Side-chain recognition between a minibinder and an RNA 2',3'-cyclic phosphodiesterase

The target is an RNA 2',3'-cyclic phosphodiesterase from Desulfarculaceae, and its partner is a 65-residue minibinder.

Target sequence: MRLFVALELPAAVKDHARAVIDRLRGAGADVKWLDAATMHVTLKFMGEVDQALLGDVRRALAGATAGFGPLELRVGGCGVFPSPRRPNVVWLGIDGQAQRLAALAGRVDQALAQATGLPREKRPFTPHLTIGRVRQGRGSAQEALSLAVGALAELSGPAFQARAARLVQSTLTPRGAIHKPIDEYPLA

Starting binder: MEPEFILDSDELEDIIERKLANGADYTRVPYYERLPDGRYLVNLKAYRDQDGYVLYTIESWEKLD

Backbone model:
Amino acid sequence: MRLFVALELPAAVKDHARAVIDRLRGAGADVKWLDAATMHVTLKFMGEVDQALLGDVRRALAGATAGFGPLELRVGGCGVFPSPRRPNVVWLGIDGQAQRLAALAGRVDQALAQATGLPREKRPFTPHLTIGRVRQGRGSAQEALSLAVGALAELSGPAFQARAARLVQSTLTPRGAIHKPIDEYPLA
Amino acid sequence: MEPEFILDSDELEDIIERKLANGADYTRVPYYERLPDGRYLVNLKAYRDQDGYVLYTIESWEKLD
């Protein structure tokens, strides 16, 4: 099973992200923009996990999330990965209790590694909401996209509260990933 | 000046996904590309972002002919 752990987003955040996408479409780059239904904030990408480990995963996530408390967050400015010269992923930043969000991601990562032997994440956690993936692009189209994204670097979006983490199964199809929620873990 | 490489994303992502399957932080991929003016070796550095998407950047390139 291809699994990840994420925060789900309220409709107001998804509506804001669609408005940003609409502003960015004019750059002309070939971007696979995310459907609002698949938008989320990733805490841990697990990759392929043996279905026999699902019980251990559920127990680890229940332990990592218990009593953590809700997160007060806000959508921030627009950016790209890895860099403006080669924009592959377009994202919105996540601000507010960002240090608490990073702490939750670290607790999830550690708990899953201990329970299942999944590799630890070595990179600093970068809170973000992916809104698009650049498929192919060259020269002026990618440059125009990066300029349009840069003009939104200081954009401020809606505040929201994250009250639960979800375990999600991802299925890759030629038309993109299909997300199936497996379980929910209240932070309260 | 860097040529406008195609860097077929479907082919590269498949190669990179297999190379990163063992939890490596990054991998290096030599990629041969034929453009109208000749053949090129493109040396890519590839890694997985926090959403699980593979990303790659050009470290170097060399015209072969």
């Amino acid at each position: 099973m291809r699994l990840f752990v994420a925060l789900e987003l309220p409709a107001a955040v998804k509506d804001h992200a669609r408005a940003v996408i609409d502003r960015l479409r004019g750059a002309g780059a070939d971007v696979k923009w995310l459907d609002a239904a698949t938008m989320h904030v990733t805490l841990k990408f697990m990759g392929e996990v043996d279905q026999a480990l699902l019980g251990d995963v559920r127990r680890a996530l229940a332990g990592a999330t218990a009593g953590f408390g809700p997160l007060e967050l806000r959508v921030g400015g627009c950016g790209v990965f890895p860099s403006p010269r080669r924009p592959n992923v377009v994202w919105l930043g996540i601000d507010g209790q960002a240090q608490r969000l990073a702490a939750l991601a670290g607790r999830v990562d550690q708990a899953l590694a201990q329970a299942t032997g999944l590799p630890r994440e070595k990179r600093p956690f970068t809170p973000h909401l992916t809104i698009g993936r650049v498929r192919q692009g060259r020269g002026s189209a990618q440059e125009a996209l990066s300029l349009a994204v840069g003009a939104l670097a200081e954009l401020s979006g809606p505040a929201f509260q994250a009250r639960a983490a979800r375990l999600v199964q991802s299925t890759l199809t030629p038309r993109g990933a299909i997300h199936k929620p497996i379980d929910e873990y209240p932070l309260a | 000046m860097e040529p406008e490489f195609i860097l077929d994303s479907d082919e590269l992502e498949d190669i990179i996904e297999r190379k990163l399957a063992n939890g490596a932080d990054y991998t290096r991929v030599p990629y041969y590309e034929r453009l109208p003016d000749g053949r090129y070796l493109v040396n890519l550095k590839a890694y997985r972002d926090q959403d699980g998407y593979v990303l790659y950047t050009i470290e170097s390139w060399e015209k072969l002919d």

The target's site combines strand residues, both nonpolar (F45, F81, V89) and polar (T42, N88, H128, T130, R133), with arginine-bearing loops at P82–R86, E121–T126 and R135–R138. A helix begins just beyond, at G139 and S140.

All structures and outcomes here are computed predictions, not experimental measurements. Each design is compared with its parent, the best design up to that point.

1. Applied to the starting binder, D8→L with D49→K is predicted to disfavor binding. In the parent, loop residue D8 only grazes target Q136, and D49, on the second strand, lies at the fringe of target V89 and R123. The variant has no reliable pose. A lysine near target R123 may be repelled, but the two substitutions cannot be judged separately, and neither is kept.

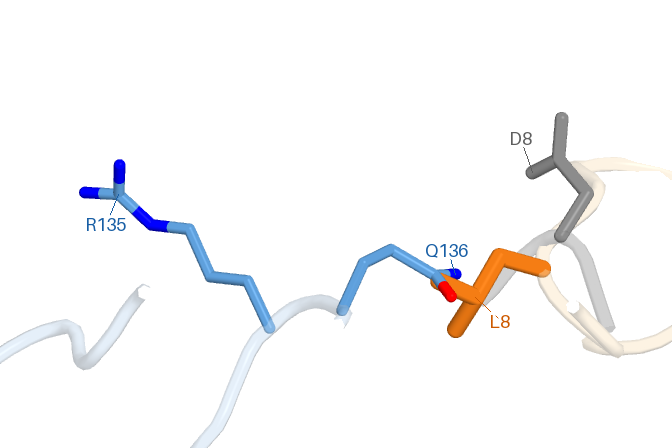
D8→L overlaid on the parent's pose near target R135 and Q136, with the old side chain gray, the new one orange and target residues blue. Each close-up shows one of several predicted models, with close polar atoms joined by dashes; the text follows the consensus of the predictions, so the two can differ.

2. The substitution D8→G leaves the binder's predicted hold neither tighter nor looser. A marginal contact with target Q136 gives way to an equally marginal one with R135, suggesting that the aspartate side chain contributes little. The parent is retained.

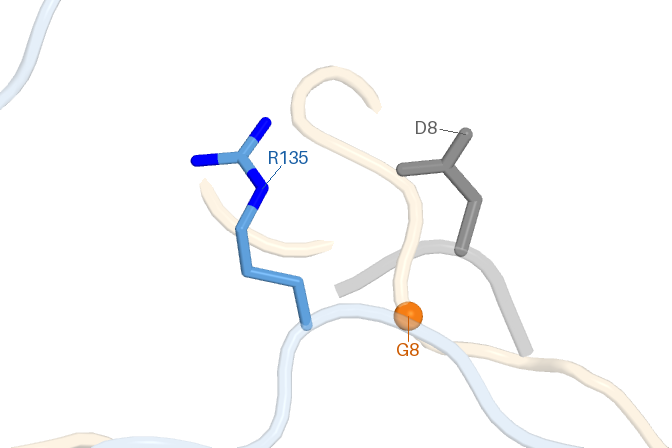
D8→G beside target R135, with the parent overlaid on the new pose.

3. Upon D51→F, the complex is expected to form less readily. In the parent, this loop aspartate hydrogen-bonds to target T42, H128 and T130 and rests against the histidine. Phenylalanine is larger and cannot replace those bonds, which may be why the variant cannot be placed with confidence. D51 stays.

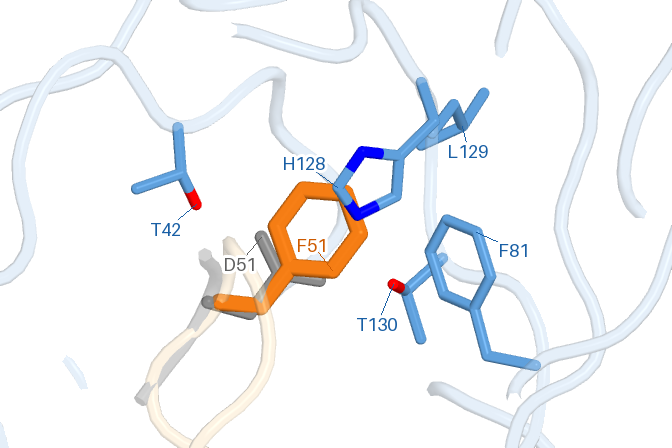
D51→F overlaid on the parent's pose, among target T42, F81, H128 and T130.

4. Applied together, E4→D and D8→G strongly favor predicted binding. Binder E4 only brushes target G139, whereas the shorter D4 lies against R138 and hydrogen-bonds to the backbone of G139 and S140 and to the S140 side chain. A carboxylate suits the start of a helix, where backbone NH groups lack partners. The rest of the binder's loop also engages: F5, L7 and G8 form backbone-to-backbone hydrogen bonds with target G139, G137 and Q136, respectively, and binder I6 settles against Q136. Since D8→G alone is neutral, E4→D appears decisive, though it may need the glycine's flexibility. Both pass into the new parent.

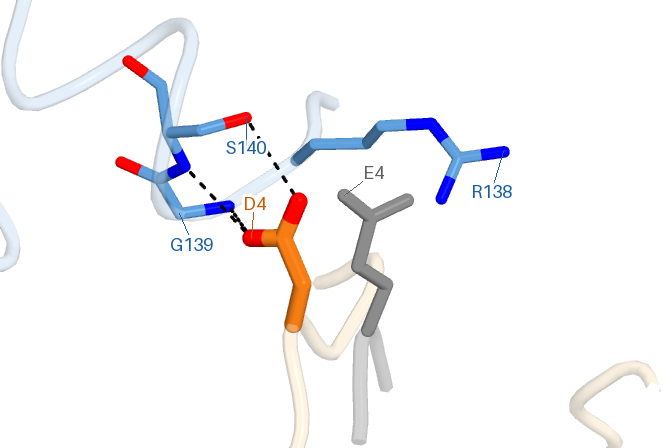
E4→D with target R138, G139 and S140.

5. The substitution Y53→F makes the modelled hold tighter. On the binder's third strand, tyrosine lies against target T130 and R133; phenylalanine keeps both contacts and adds V89. Removing the hydroxyl plausibly lets the ring sit against the nonpolar valine without stripping water from a polar group. F53 is carried forward.

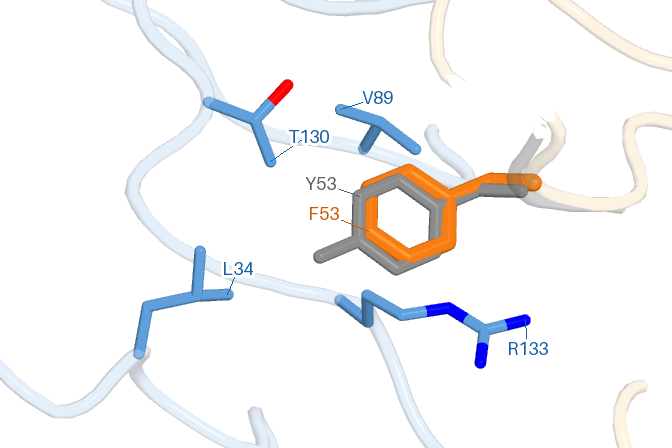
Y53→F with target L34, V89, T130 and R133.

6. Upon G52→Y, the complex is predicted to form far less readily. Binder G52, on the third strand directly after D51, scarcely meets target R2 and F45, and its replacement leaves no dependable pose. A large ring may not fit here, or the turn presenting D51 may need backbone angles that glycine adopts most easily. The parent stands.

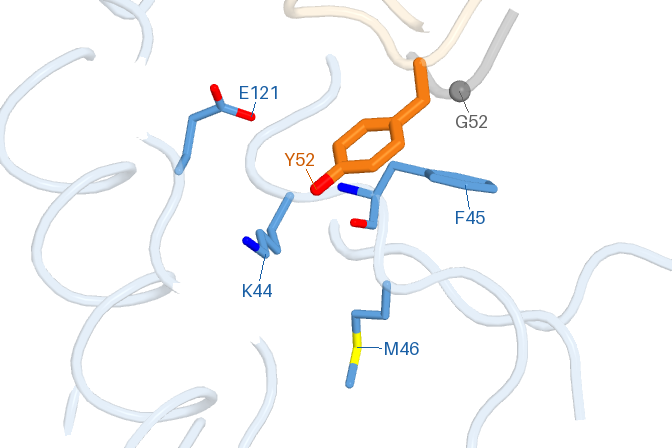
G52→Y overlaid on the parent's pose, near target K44, F45, M46 and E121.

7. Applied to the parent, I6→K with S9→D strongly disfavors computed binding. Binder I6 lies along target Q136, G137 and R138, while the lysine merely skims G137. Binder S9 rests on target Q136, while the aspartate finds no lasting partner. Binder D4 also loses its hydrogen bonds to target G139 and S140, suggesting that the loop's contacts depend on one another. Neither substitution can be blamed alone, and both are dropped.

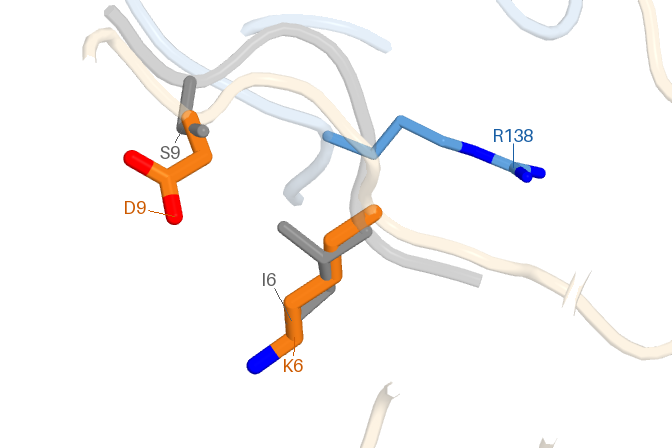
I6→K and S9→D with target R138, the parent overlaid on the new pose.

8. With D4→P and L55→A, the predicted hold is much looser. Proline has neither the carboxylate that bonds to target G139 and S140 nor a backbone NH. Alanine removes most of a third-strand leucine that contacts target F81, P82, N88 and V89. Either loss could explain the absence of a well-defined pose, and the parent is unchanged.

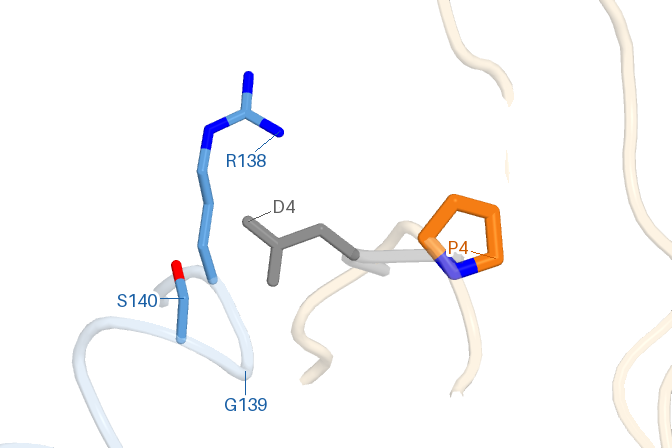
D4→P overlaid on the parent's pose, beside target R138, G139 and S140.

9. Upon F5→M, the modelled complex forms far less readily. Binder F5 hydrogen-bonds to target R86 and G139 through its backbone, which methionine shares, yet the variant has no convincing placement. These contacts do not explain the result, although the ring might help shape the binder's loop. F5 is retained.

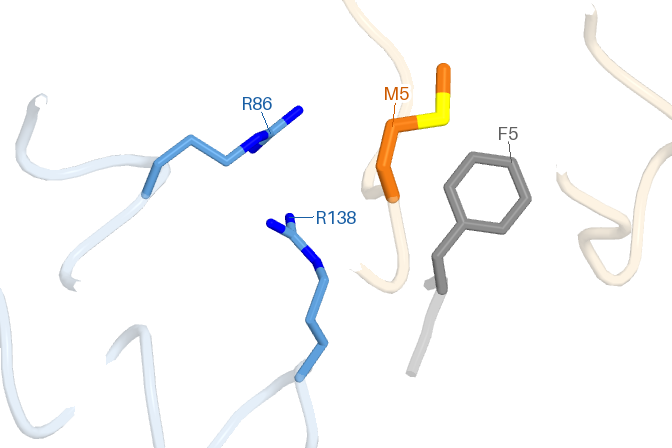
F5→M with target R86 and R138.

10. Applied to the parent, D49→S is predicted to favor binding. The aspartate makes only glancing contact with target F81, V89 and R123, and the serine only with R123. The larger changes are next door: binder Q50 gains contact with target E121 and hydrogen bonds to the backbone of R123 and P124, while leaving H128. Binder D51 loses its hydrogen bond to target T42. The benefit is probably indirect, with the small serine letting the adjacent loop reseat. This design becomes the parent.

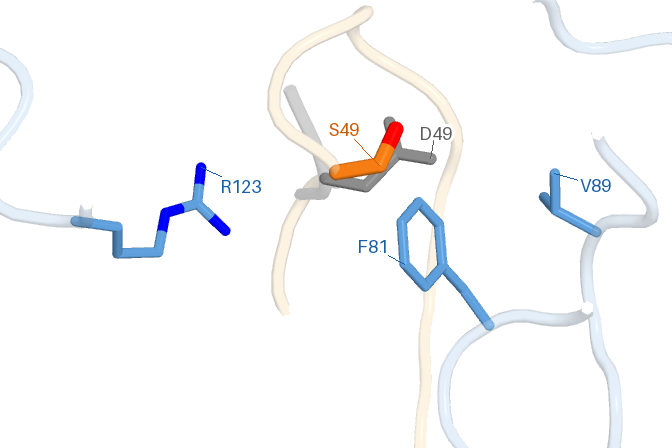
D49→S with target F81, V89 and R123.

11. The substitution Y56→V greatly loosens the computed hold. Binder Y56, on the third strand, leans on target N88 and hydrogen-bonds to it through the backbone. With valine, no reliable pose emerges. The short, branched side chain may fail to cover the asparagine, or may support the binder's own fold less well. Y56 stays.

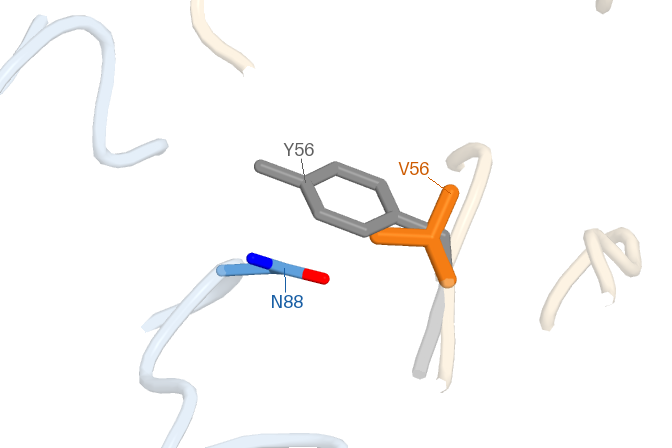
Y56→V beside target N88.

12. Upon L55→Y and T57→W, the complex is expected to form much less readily. In the parent's third strand, L55 fits against target F81, N88 and V89, and T57 against target P82. The variant's placement is uncertain. Two bulky aromatics may overfill this surface, though their separate effects are unknown, and neither is kept.

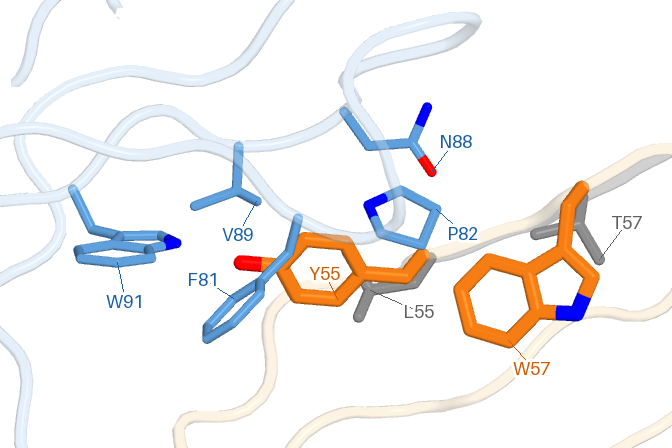
L55→Y and T57→W overlaid on the parent's pose, with target F81, P82, N88, V89 and W91.

13. Applied to the parent, D51→L strongly disfavors predicted binding. Binder D51 now touches target T42 and H128 and hydrogen-bonds to H128 and T130; the leucine variant has no trustworthy pose. Leucine branches as aspartate does but is nonpolar. Taken with D51→F, this suggests that lost hydrogen bonding matters beyond any crowding by a ring. The aspartate remains.

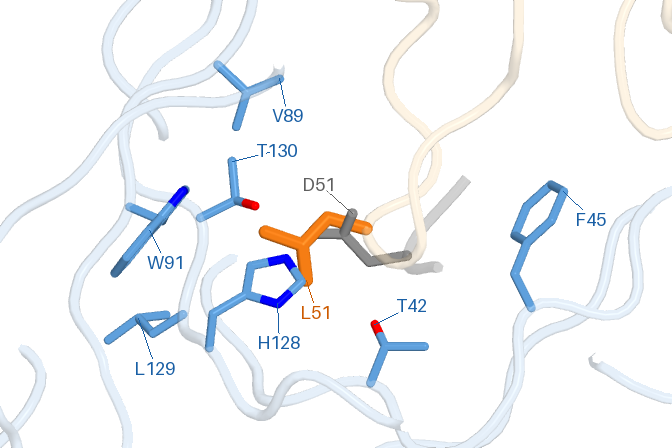
D51→L overlaid on the parent's pose, among target T42, F45, V89, H128 and T130.

14. With Q50→V and L55→K, the modelled hold is far looser. Binder Q50 lies against target E121 and F125 and hydrogen-bonds to the backbone of R123, P124 and T126. Valine lacks both its reach and its amide, while lysine at binder position 55 would bring a charge to target F81 and V89. Either could account for the poorly defined complex, and the parent stands.

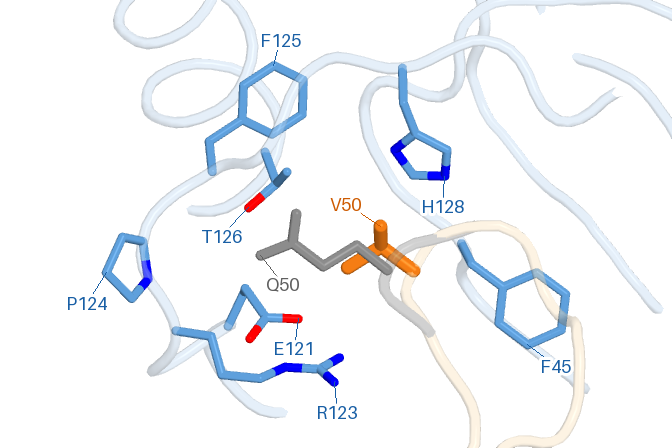
Q50→V overlaid on the parent's pose, with target E121, R123, P124, F125 and T126.

15. Upon F53→V and L55→E, the complex is predicted to form far less readily. In the parent, F53 covers target V89 and T130, and binder L55 meets the same valine along with F81 and N88. The variant cannot be reliably positioned. Shrinking one side chain and charging the other probably disrupts a shared nonpolar contact, though the share of each is unresolved. Neither is adopted.

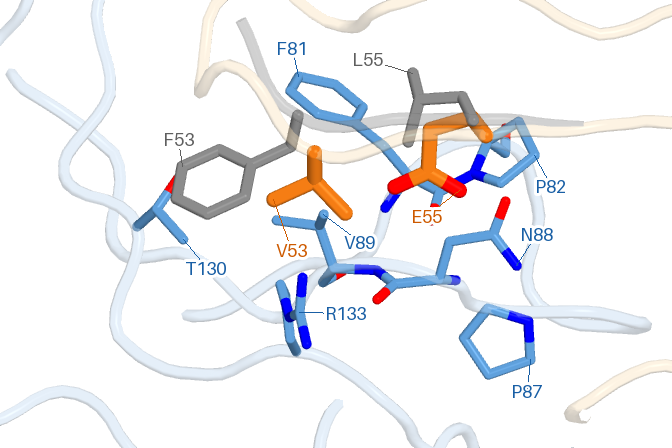
F53→V and L55→E overlaid on the parent's pose, with target F81, N88, V89, T130 and R133.

The best of the series is design 10, which carries E4→D, D8→G, D49→S and Y53→F and ranks far above the starting binder in predicted binding.

Final binder: MEPDFILGSDELEDIIERKLANGADYTRVPYYERLPDGRYLVNLKAYRSQDGFVLYTIESWEKLD

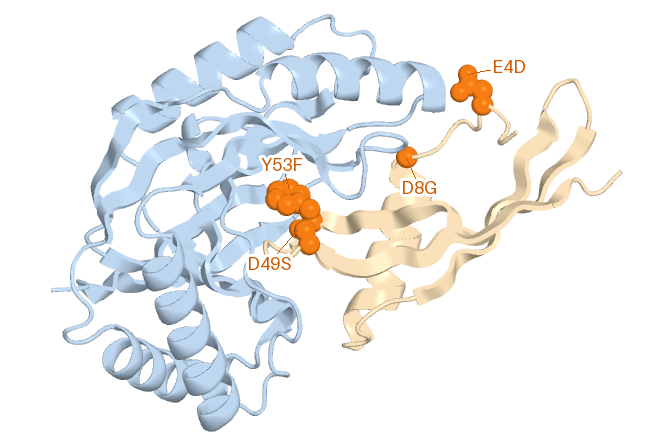
The final complex, with the target pale blue, the binder pale orange and the side chains that differ from the start as orange spheres.

The predictions favor a binder that engages this target in three ways. First, its N-terminal loop pairs backbone to backbone with target Q136–G139. A short carboxylate at binder position 4 meets the start of the target's helix, in company with phenylalanine at 5, isoleucine at 6, glycine at 8 and serine at 9. Second, a polar turn presents an amide at position 50 to the target's R123–T126 backbone and a carboxylate at 51 to target H128 and T130, flanked by a small serine at 49 and glycine at 52. Third, the following strand lays nonpolar phenylalanine at 53 and leucine at 55 around target V89, with tyrosine at 56 against target N88 and threonine at 57 against target P82.

The predictions disfavor nonpolar replacements for binder D51, a bulky ring at 52, and exchanging the aromatics at 5 and 56 for methionine and valine, respectively. Changes that shrink, enlarge or charge L55 also fare badly, though each is seen only alongside another substitution. Binder E2, E13 and E17 form salt bridges with target R86, R133 and R2 in the final model, but negative charge alone is a poor guide to this arginine-rich site: predicted binding improves when the loosely engaged D49 becomes serine, and is best with aspartates at 4 and 51, where hydrogen-bond partners are within reach.